# A helical minibinder against a Brevibacillus cupin

Let's begin with a tryptophan. It sits on a strand of our target, a cupin domain protein from Brevibacillus, in a patch of aromatic and aliphatic side chains with acidic residues nearby. Facing it is a helical minibinder of 93 residues.

Here is the target: MKRFSFALTYGKNVTHYDSLHLIMSRIGKLPADTYMNCAYLSPQGKIGYHQATLPQLLLVLSGDGWVRTDTSDYVYVQSGDAVYWESGEWHETITESGMVSIILEATDLFRRISMLEYTEEGNSQT

And here is the starting binder: SRAIRLFRRSPRARRLFSEFYNGHRPFFREAFRNPEMSFKAFFAALLEEGKGSPALRELQALLAREAGPGAFEELFRYFFERFQRNYLEAAAR

Predicted structure:
Amino acid sequence: MKRFSFALTYGKNVTHYDSLHLIMSRIGKLPADTYMNCAYLSPQGKIGYHQATLPQLLLVLSGDGWVRTDTSDYVYVQSGDAVYWESGEWHETITESGMVSIILEATDLFRRISMLEYTEEGNSQT
Amino acid sequence: SRAIRLFRRSPRARRLFSEFYNGHRPFFREAFRNPEMSFKAFFAALLEEGKGSPALRELQALLAREAGPGAFEELFRYFFERFQRNYLEAAAR
């Protein structure tokens, strides 16, 4: 499992076509034949634990929650976070307050991502 | 449930929770994956693990102020029971 950011803070100001007050954050250049779905999780909802059949990218548009694999802890994610799973990875997404996300599935998805990758699990002390 | 309603409505409560949680994931993983871990044992360990954490102290104060004196314990009881259940269910595959 890998995590990326497309949050506003990593976006670029864009003025092409007389655009105004526009920040664009690049997510990627998707392969042909990408499956794309919107997931609406109500409070206390979950996308149940299952195995990815294709490489998968979860884009959190609003709300927050936790994601995990068979080998990782629950990791907190929020709006502007993206989560990538390899084909064959078991994974689960849960929310307490609700979450809306876009889910992308395609072969050859990983090399198409242009978002900034989060560093490894933080070692906590501040 | 006042603690959970505050958590759902307060970005500040969620940010403080997230800061502490993501900074202490090995602690939470060990607790949630242990079917013999009681909430009482978890909560005592949580207070020790969180000793010196500004995020946890601030979260505790926010919950006490906005949701009542038992809200900090109520919040962590809710998440402990939910996350432990989810971990154990997934492990049973």
């Amino acid at each position: 499992m890998k995590r990326f950011s497309f949050a506003l803070t990593y976006g670029k100001n864009v003025t092409h076509y007389d655009s105004l007050h526009l920040i664009m954050s690049r997510i990627g250049k998707l392969p042909a034949d990408t499956y794309m779905n919107c997931a609406y999780l109500s409070p206390q909802g979950k996308i149940g634990y299952h195995q990815a059949t294709l490489p998968q990218l979860l884009l959190v548009l609003s709300g927050d929650g936790w994601v995990r694999t068979d080998t990782s802890d629950y990791v907190y994610v929020q709006s502007g976070d993206a989560v990538y799973w390899e084909s064959g990875e078991w994974h689960e997404t849960i929310t307490e307050s609700g979450m809306v996300s876009i889910i992308l599935e395609a072969t050859d998805l990983f090399r198409r991502i242009s978002m900034l990758e989060y560093t490894e699990e933080g070692n906590s002390q501040t | 449930s006042r603690a959970i309603r505050l958590f759902r409505r307060s970005p500040r409560a969620r940010r403080l929770f997230s800061e502490f949680y993501n900074g202490h994931r090995p602690f939470f993983r060990e607790a949630f994956r242990n079917p013999e871990m009681s909430f009482k044992a978890f909560f005592a360990a949580l207070l020790e693990e969180g000793k010196g954490s500004p995020a946890l102290r601030e979260l505790q104060a926010l919950l006490a102020r906005e949701a009542g004196p038992g809200a900090f314990e109520e919040l962590f009881r809710y998440f402990f029971e939910r996350f432990q259940r989810n971990y154990l269910e997934a492990a049973a595959r």

Every structure and binding effect you will meet comes from computation, with nothing measured. That tryptophan is the target's W66, and the binder approaches it with helices 1, 2 and 5. Each trial changes the best design so far, which I'll call the parent.

## Y to N at position 21

Under Y to N at position 21, predicted affinity moves downward. The parent's tyrosine, on helix 2, packs against the target's Y74 and hydrogen bonds to its backbone. With asparagine, the binder has no reliable placement. The shorter side chain probably cannot provide both contacts, so we keep the parent.

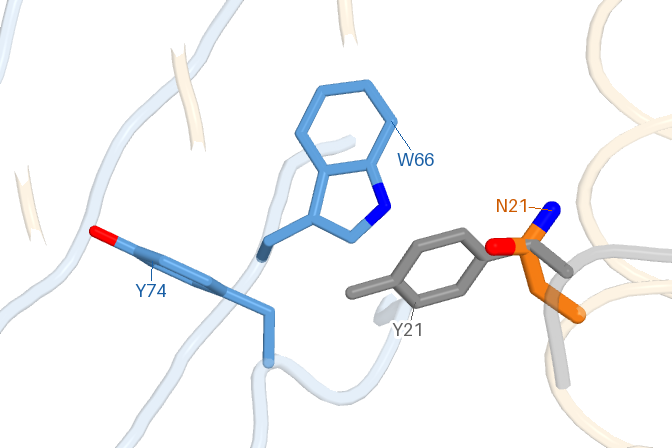
Y to N at position 21 near target W66 and Y74, with the old side chain gray, the new one orange and target residues blue. Dashes in these pictures mark polar contacts in a single prediction; the discussion ignores those that don't recur across predictions.

## G to K at position 23, F to L at position 72

Computationally, the binder carrying G to K at position 23 and F to L at position 72 binds comparably to the parent. Position 23, on helix 2, merely shifts from grazing the target's N123 to grazing G122. Position 72, on helix 5, makes no lasting target contact either way. The binder's N22 loses its hydrogen bond to the target's Y76 backbone, and neither change is kept.

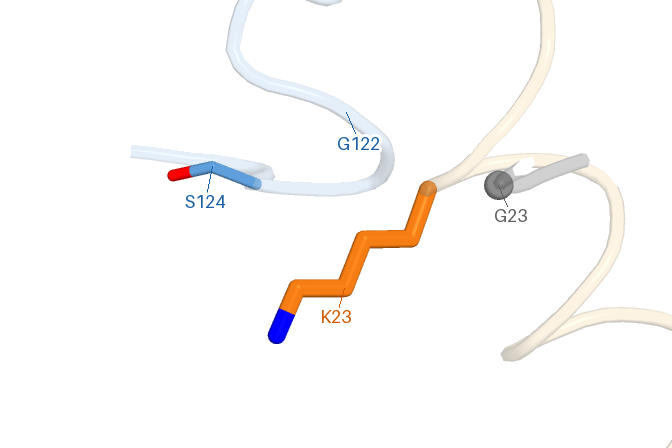
G to K at position 23, with target G122 and S124.

## R to K at position 25

Here's what R to K at position 25 does: it lowers predicted affinity. The helix 2 arginine rests on the target's V75, close to the like charge of the target's R3. Lysine preserves the charge, yet leaves the pose uncertain. Perhaps arginine's length or flat tip matters. Arginine stays.

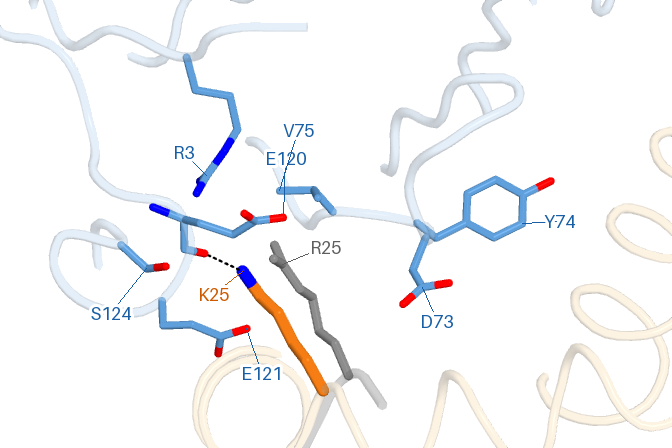
R to K at position 25, with target residues including R3 and V75.

## Y to D at position 21, G to A at position 23

Our model suggests that Y to D at position 21 with G to A at position 23 hinders recognition of the target. No dependable pose emerges, and the pair is dropped. Since replacing Y21 alone also hurt, I suspect the loss of its ring against the target's Y74, but we cannot clear the alanine.

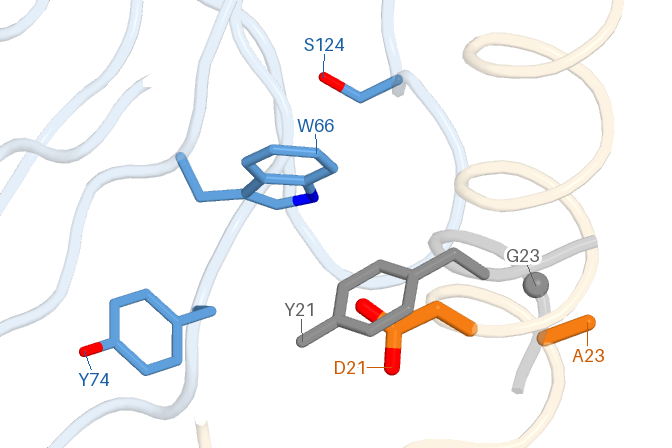
Y to D at position 21 and G to A at position 23, with target W66, Y74 and S124.

## R to Y at position 14

A note on R to Y at position 14: predicted binding goes down. This helix 2 arginine lies against the target's D64 and forms a salt bridge with it. Tyrosine cannot pair charges, which may be why the binder finds no clear position. The parent stands.

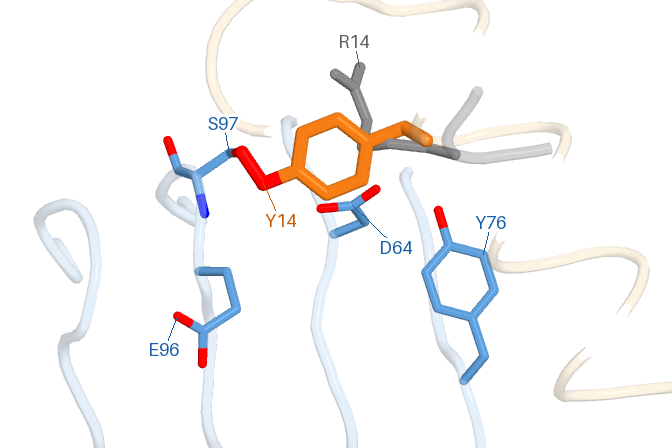
R to Y at position 14, with target D64, Y76, E96 and S97.

## N to D at position 86

Under N to D at position 86, predicted affinity hardly moves. On helix 5, the asparagine packs against the target's Y74, while its backbone hydrogen bonds to the target's R68. Aspartate only brushes Y74, so those original contacts apparently contribute little. We leave this change behind.

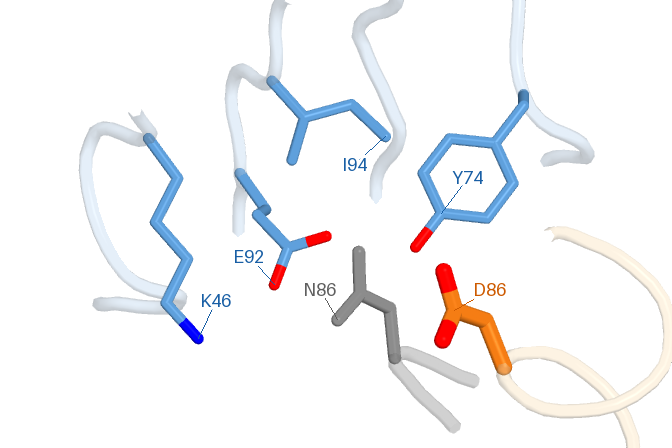
N to D at position 86, with target K46, Y74, E92 and I94.

## N to Y at position 86

Computationally, the binder carrying N to Y at position 86 binds far more favorably than the parent. Tyrosine gives up the bond to the target's R68, but packs on Y74, I94 and E96 and hydrogen bonds to E96. A long ring with a polar tip plausibly spans surface that asparagine and aspartate cannot.

Elsewhere, the binder's R8 trades its salt bridge with the target's E96 for a hydrogen bond to S97. Binder R14 gains a hydrogen bond to target Q78, and binder Y21 now lies against target V75. This becomes the parent.

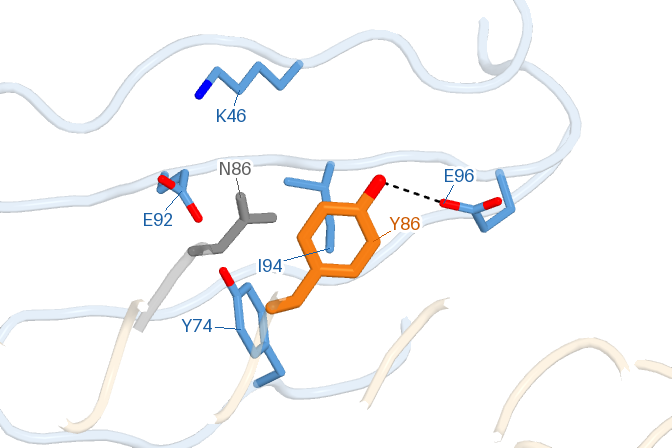
N to Y at position 86, with target residues including Y74, I94 and E96.

## R to Y at position 25

Here's what R to Y at position 25 does: it weakens predicted binding. Tyrosine keeps the packing on the target's V75 and removes the like charge beside R3, so the contacts don't explain the loss. With lysine also failing, something particular to arginine seems useful, and we retain it.

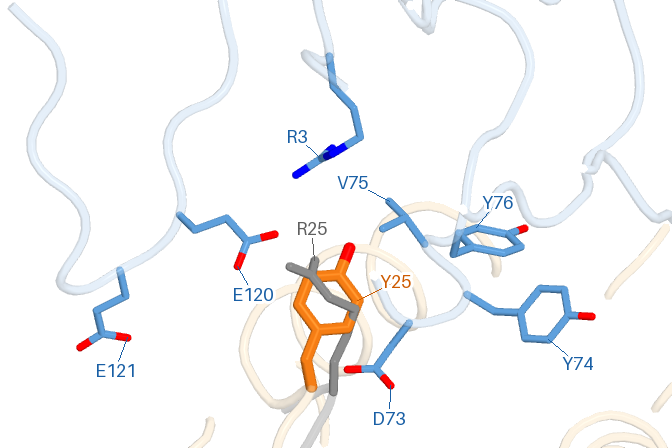
R to Y at position 25, with target residues including R3, V75 and Y76.

## E to D at position 19, F to Q at position 79

Our model suggests that E to D at position 19 with F to Q at position 79 leaves recognition about the same. On helix 2, glutamate had no stable contact, whereas aspartate touches and hydrogen bonds to the target's N123. On helix 5, glutamine gives up most of phenylalanine's packing on the target's W66. A gain may offset a loss, or both may be minor. Neither is adopted.

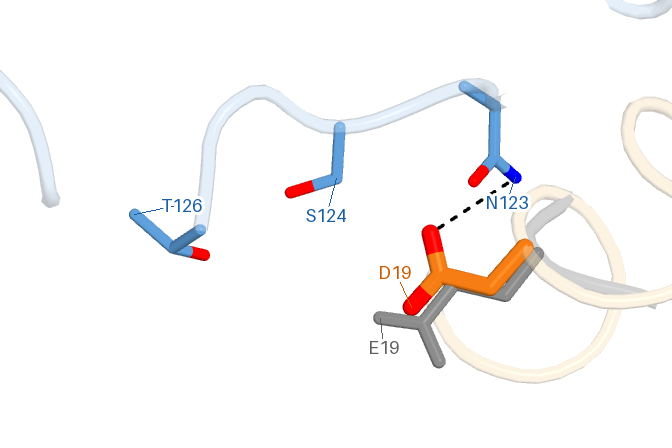
E to D at position 19, with target N123, S124 and T126.

## R to Q at position 8, A to G at position 90

A note on R to Q at position 8 with A to G at position 90: predicted binding stays put. On helix 1, glutamine both packs against and hydrogen bonds to the target's S97, as arginine does, hinting that charge is dispensable here. On helix 5, glycine loses alanine's contact with the target's R68. The parent remains.

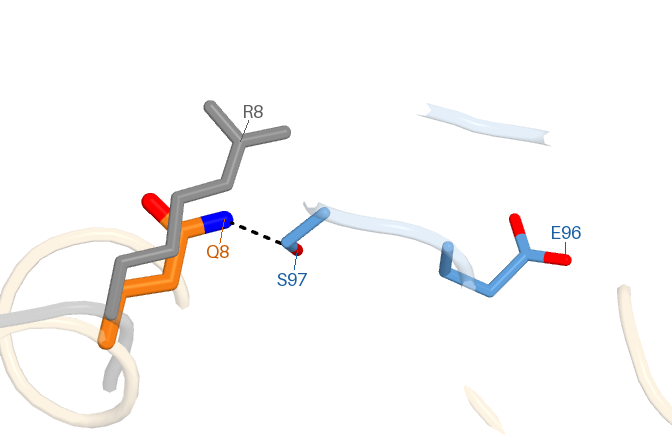
R to Q at position 8, with target E96 and S97.

## P to V at position 11

Under P to V at position 11, predicted affinity is essentially level. Both residues, on helix 2, only skim the target's Q78, so the interface presumably has little to notice. Proline stays.

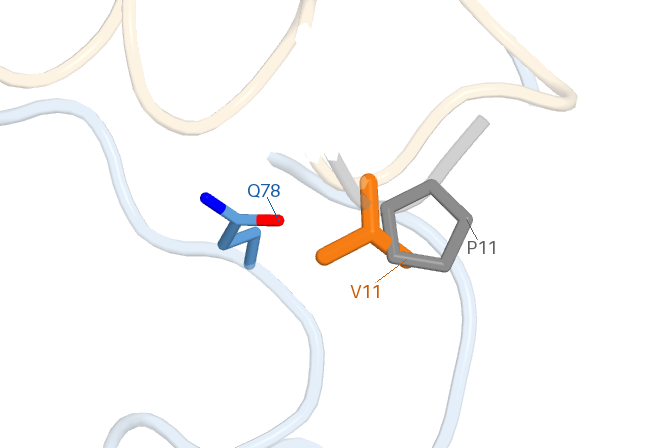
P to V at position 11, with target Q78.

## Y to I at position 87

Computationally, the binder carrying Y to I at position 87 binds much like the parent. Either side chain packs from helix 5 onto the target's Y74, so nonpolar bulk may suffice in this design. With no gain, we keep tyrosine.

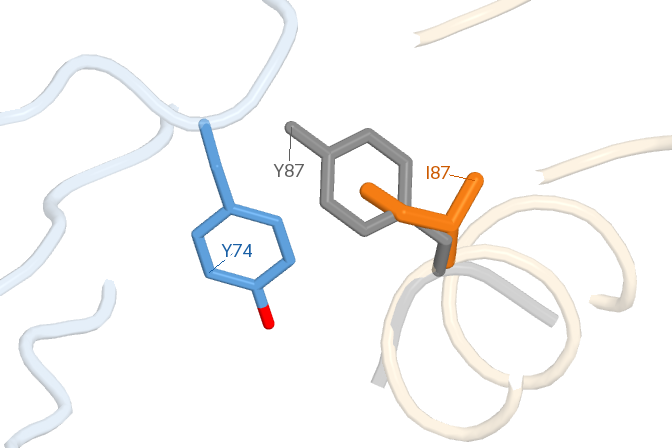
Y to I at position 87, with target Y74.

## I to L at position 4, E to R at position 19

Here's what I to L at position 4 and E to R at position 19 do together: they raise predicted affinity. Neither old residue had a persistent contact. Now leucine, on helix 1, grazes the target's S97, and arginine grazes T126. The binder's R82 also begins packing on the target's Q44. Such light contacts don't really explain the gain, and we cannot credit either change alone. Both enter the parent.

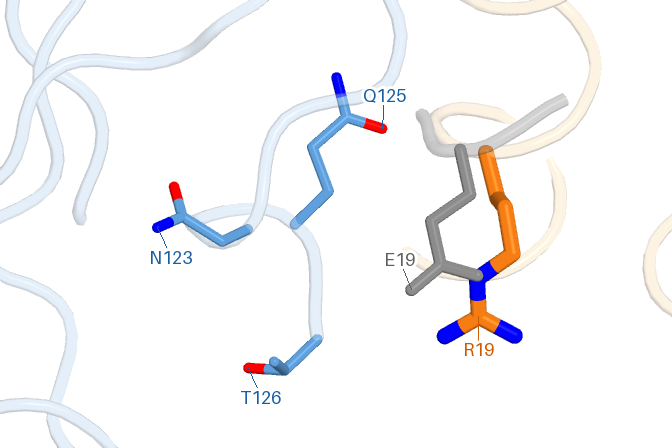
E to R at position 19, with target N123, Q125 and T126.

## N to W at position 22

Our model suggests that N to W at position 22 severely hinders recognition. The helix 2 asparagine sits against the target's Y76 and hydrogen bonds to its backbone. Tryptophan instead meets the target's W66, Y74 and I94, with the binder in a different pose. That bond was lost earlier at little cost, so bulk disturbing the original fit is the likelier cause. We keep asparagine.

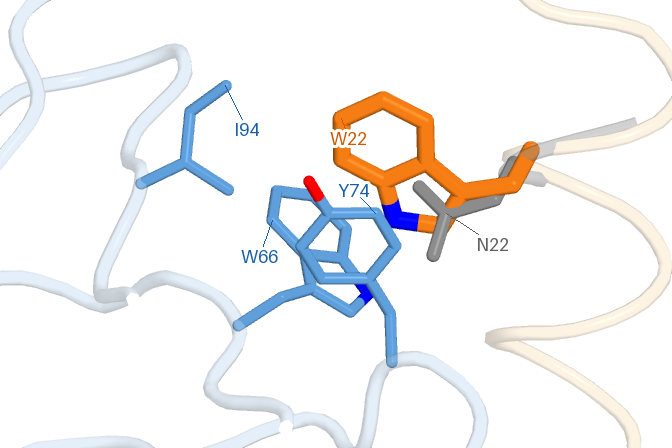
N to W at position 22, with the old binder laid onto the new pose and target W66, Y74 and I94 drawn.

## R to W at position 29

A note on R to W at position 29: predicted binding goes up. The helix 2 arginine packs on the target's D73 and forms a salt bridge with it. Tryptophan surrenders that bridge, but covers D73 and Y74 and hydrogen bonds to the Y74 backbone. A broad ring with its own donor seems well suited to this loop.

Elsewhere, binder R8 bonds to the target's S97 backbone, binder Y78 bonds to target Q44, and binder F79 packs on target E96. The binder's Y86, A90 and R93 lose their packing on the target's Y74, R68 and Y49, respectively. We carry tryptophan forward.

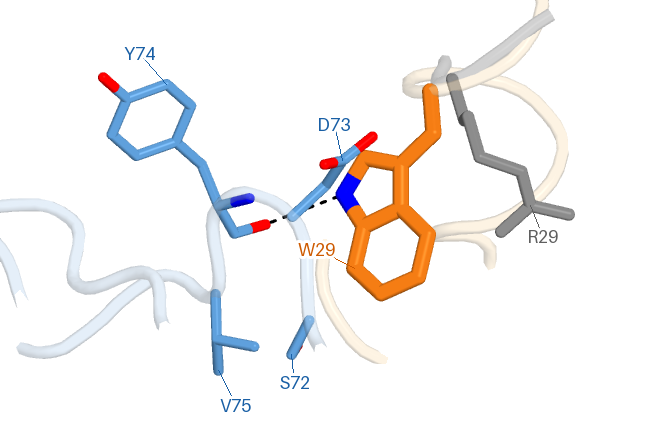
R to W at position 29, with target S72, D73, Y74 and V75.

## F to N at position 7

Under F to N at position 7, predicted affinity falls sharply. The helix 1 phenylalanine packs on the target's Y76, whereas asparagine scarcely reaches Y76 or D64. Binder F79 also loses contact with target E96, and binder Y87 loses a hydrogen bond to target D73. The ring may therefore help seat the wider interface, and it stays.

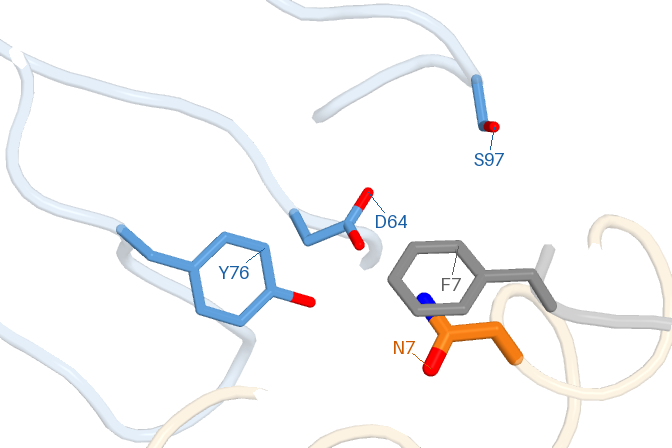
F to N at position 7, with target D64, Y76 and S97.

## R to L at position 8

Computationally, the binder carrying R to L at position 8 binds far less favorably than the parent. Leucine still touches the target's S97, but its side chain cannot hydrogen bond to that backbone. Binder F7 also loses its packing on target Y76, and binder Y78 its bond to target Q44. Since glutamine bonded to S97 and was tolerated in an earlier pair, the missing polar group is the probable cause. We keep arginine.

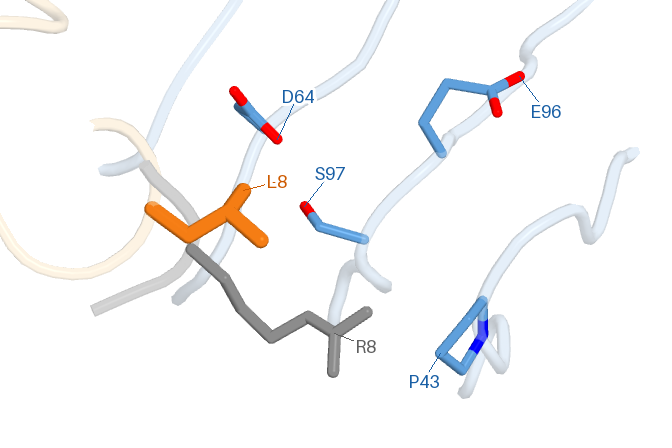
R to L at position 8, with target P43, D64, E96 and S97.

## The resulting design

The best design overall carries L4, R19, W29 and Y86. It is predicted to bind far better than the start, with a confidently modelled interface.

Here is its sequence: SRALRLFRRSPRARRLFSRFYNGHRPFFWEAFRNPEMSFKAFFAALLEEGKGSPALRELQALLAREAGPGAFEELFRYFFERFQRYYLEAAAR

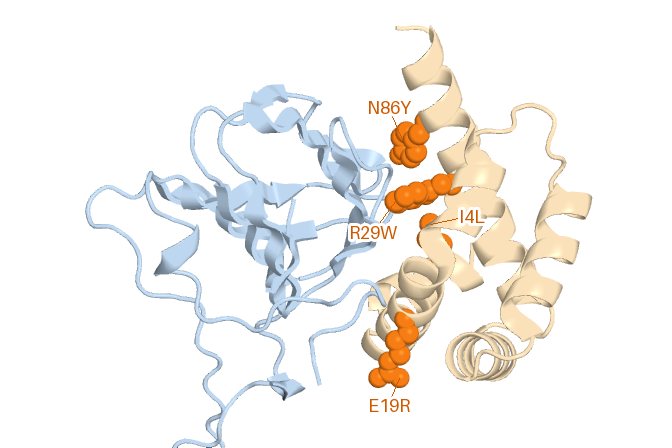
The whole final complex, with the target pale blue, the binder pale orange and side chains that differ from the start as orange spheres.

So what does this target want? The predictions favor aromatic cover over its W66, Y74, V75, Y76 and I94, supplied by the binder's F7, F17, Y21 and F83, although F17 and F83 were never varied. They especially favor rings that also hydrogen bond: binder Y21 and W29 to the target's Y74 backbone, and binder Y86 to the target's E96, beside the salt bridge from binder R82.

Around these, they favor a hydrogen bond donor at binder position 8 for the target's S97, a compact asparagine at 22 for Y76, and arginines at 14 and 25 for D64 and V75. Binder positions 11 and 87 look more forgiving, and L4 and R19 are supported only as a pair.

Finally, the predictions argue against small polar residues at binder positions 7 and 21, leucine at 8, tyrosine at 14, tryptophan at 22, and lysine or tyrosine at 25, even where a neighboring like charge makes replacement tempting.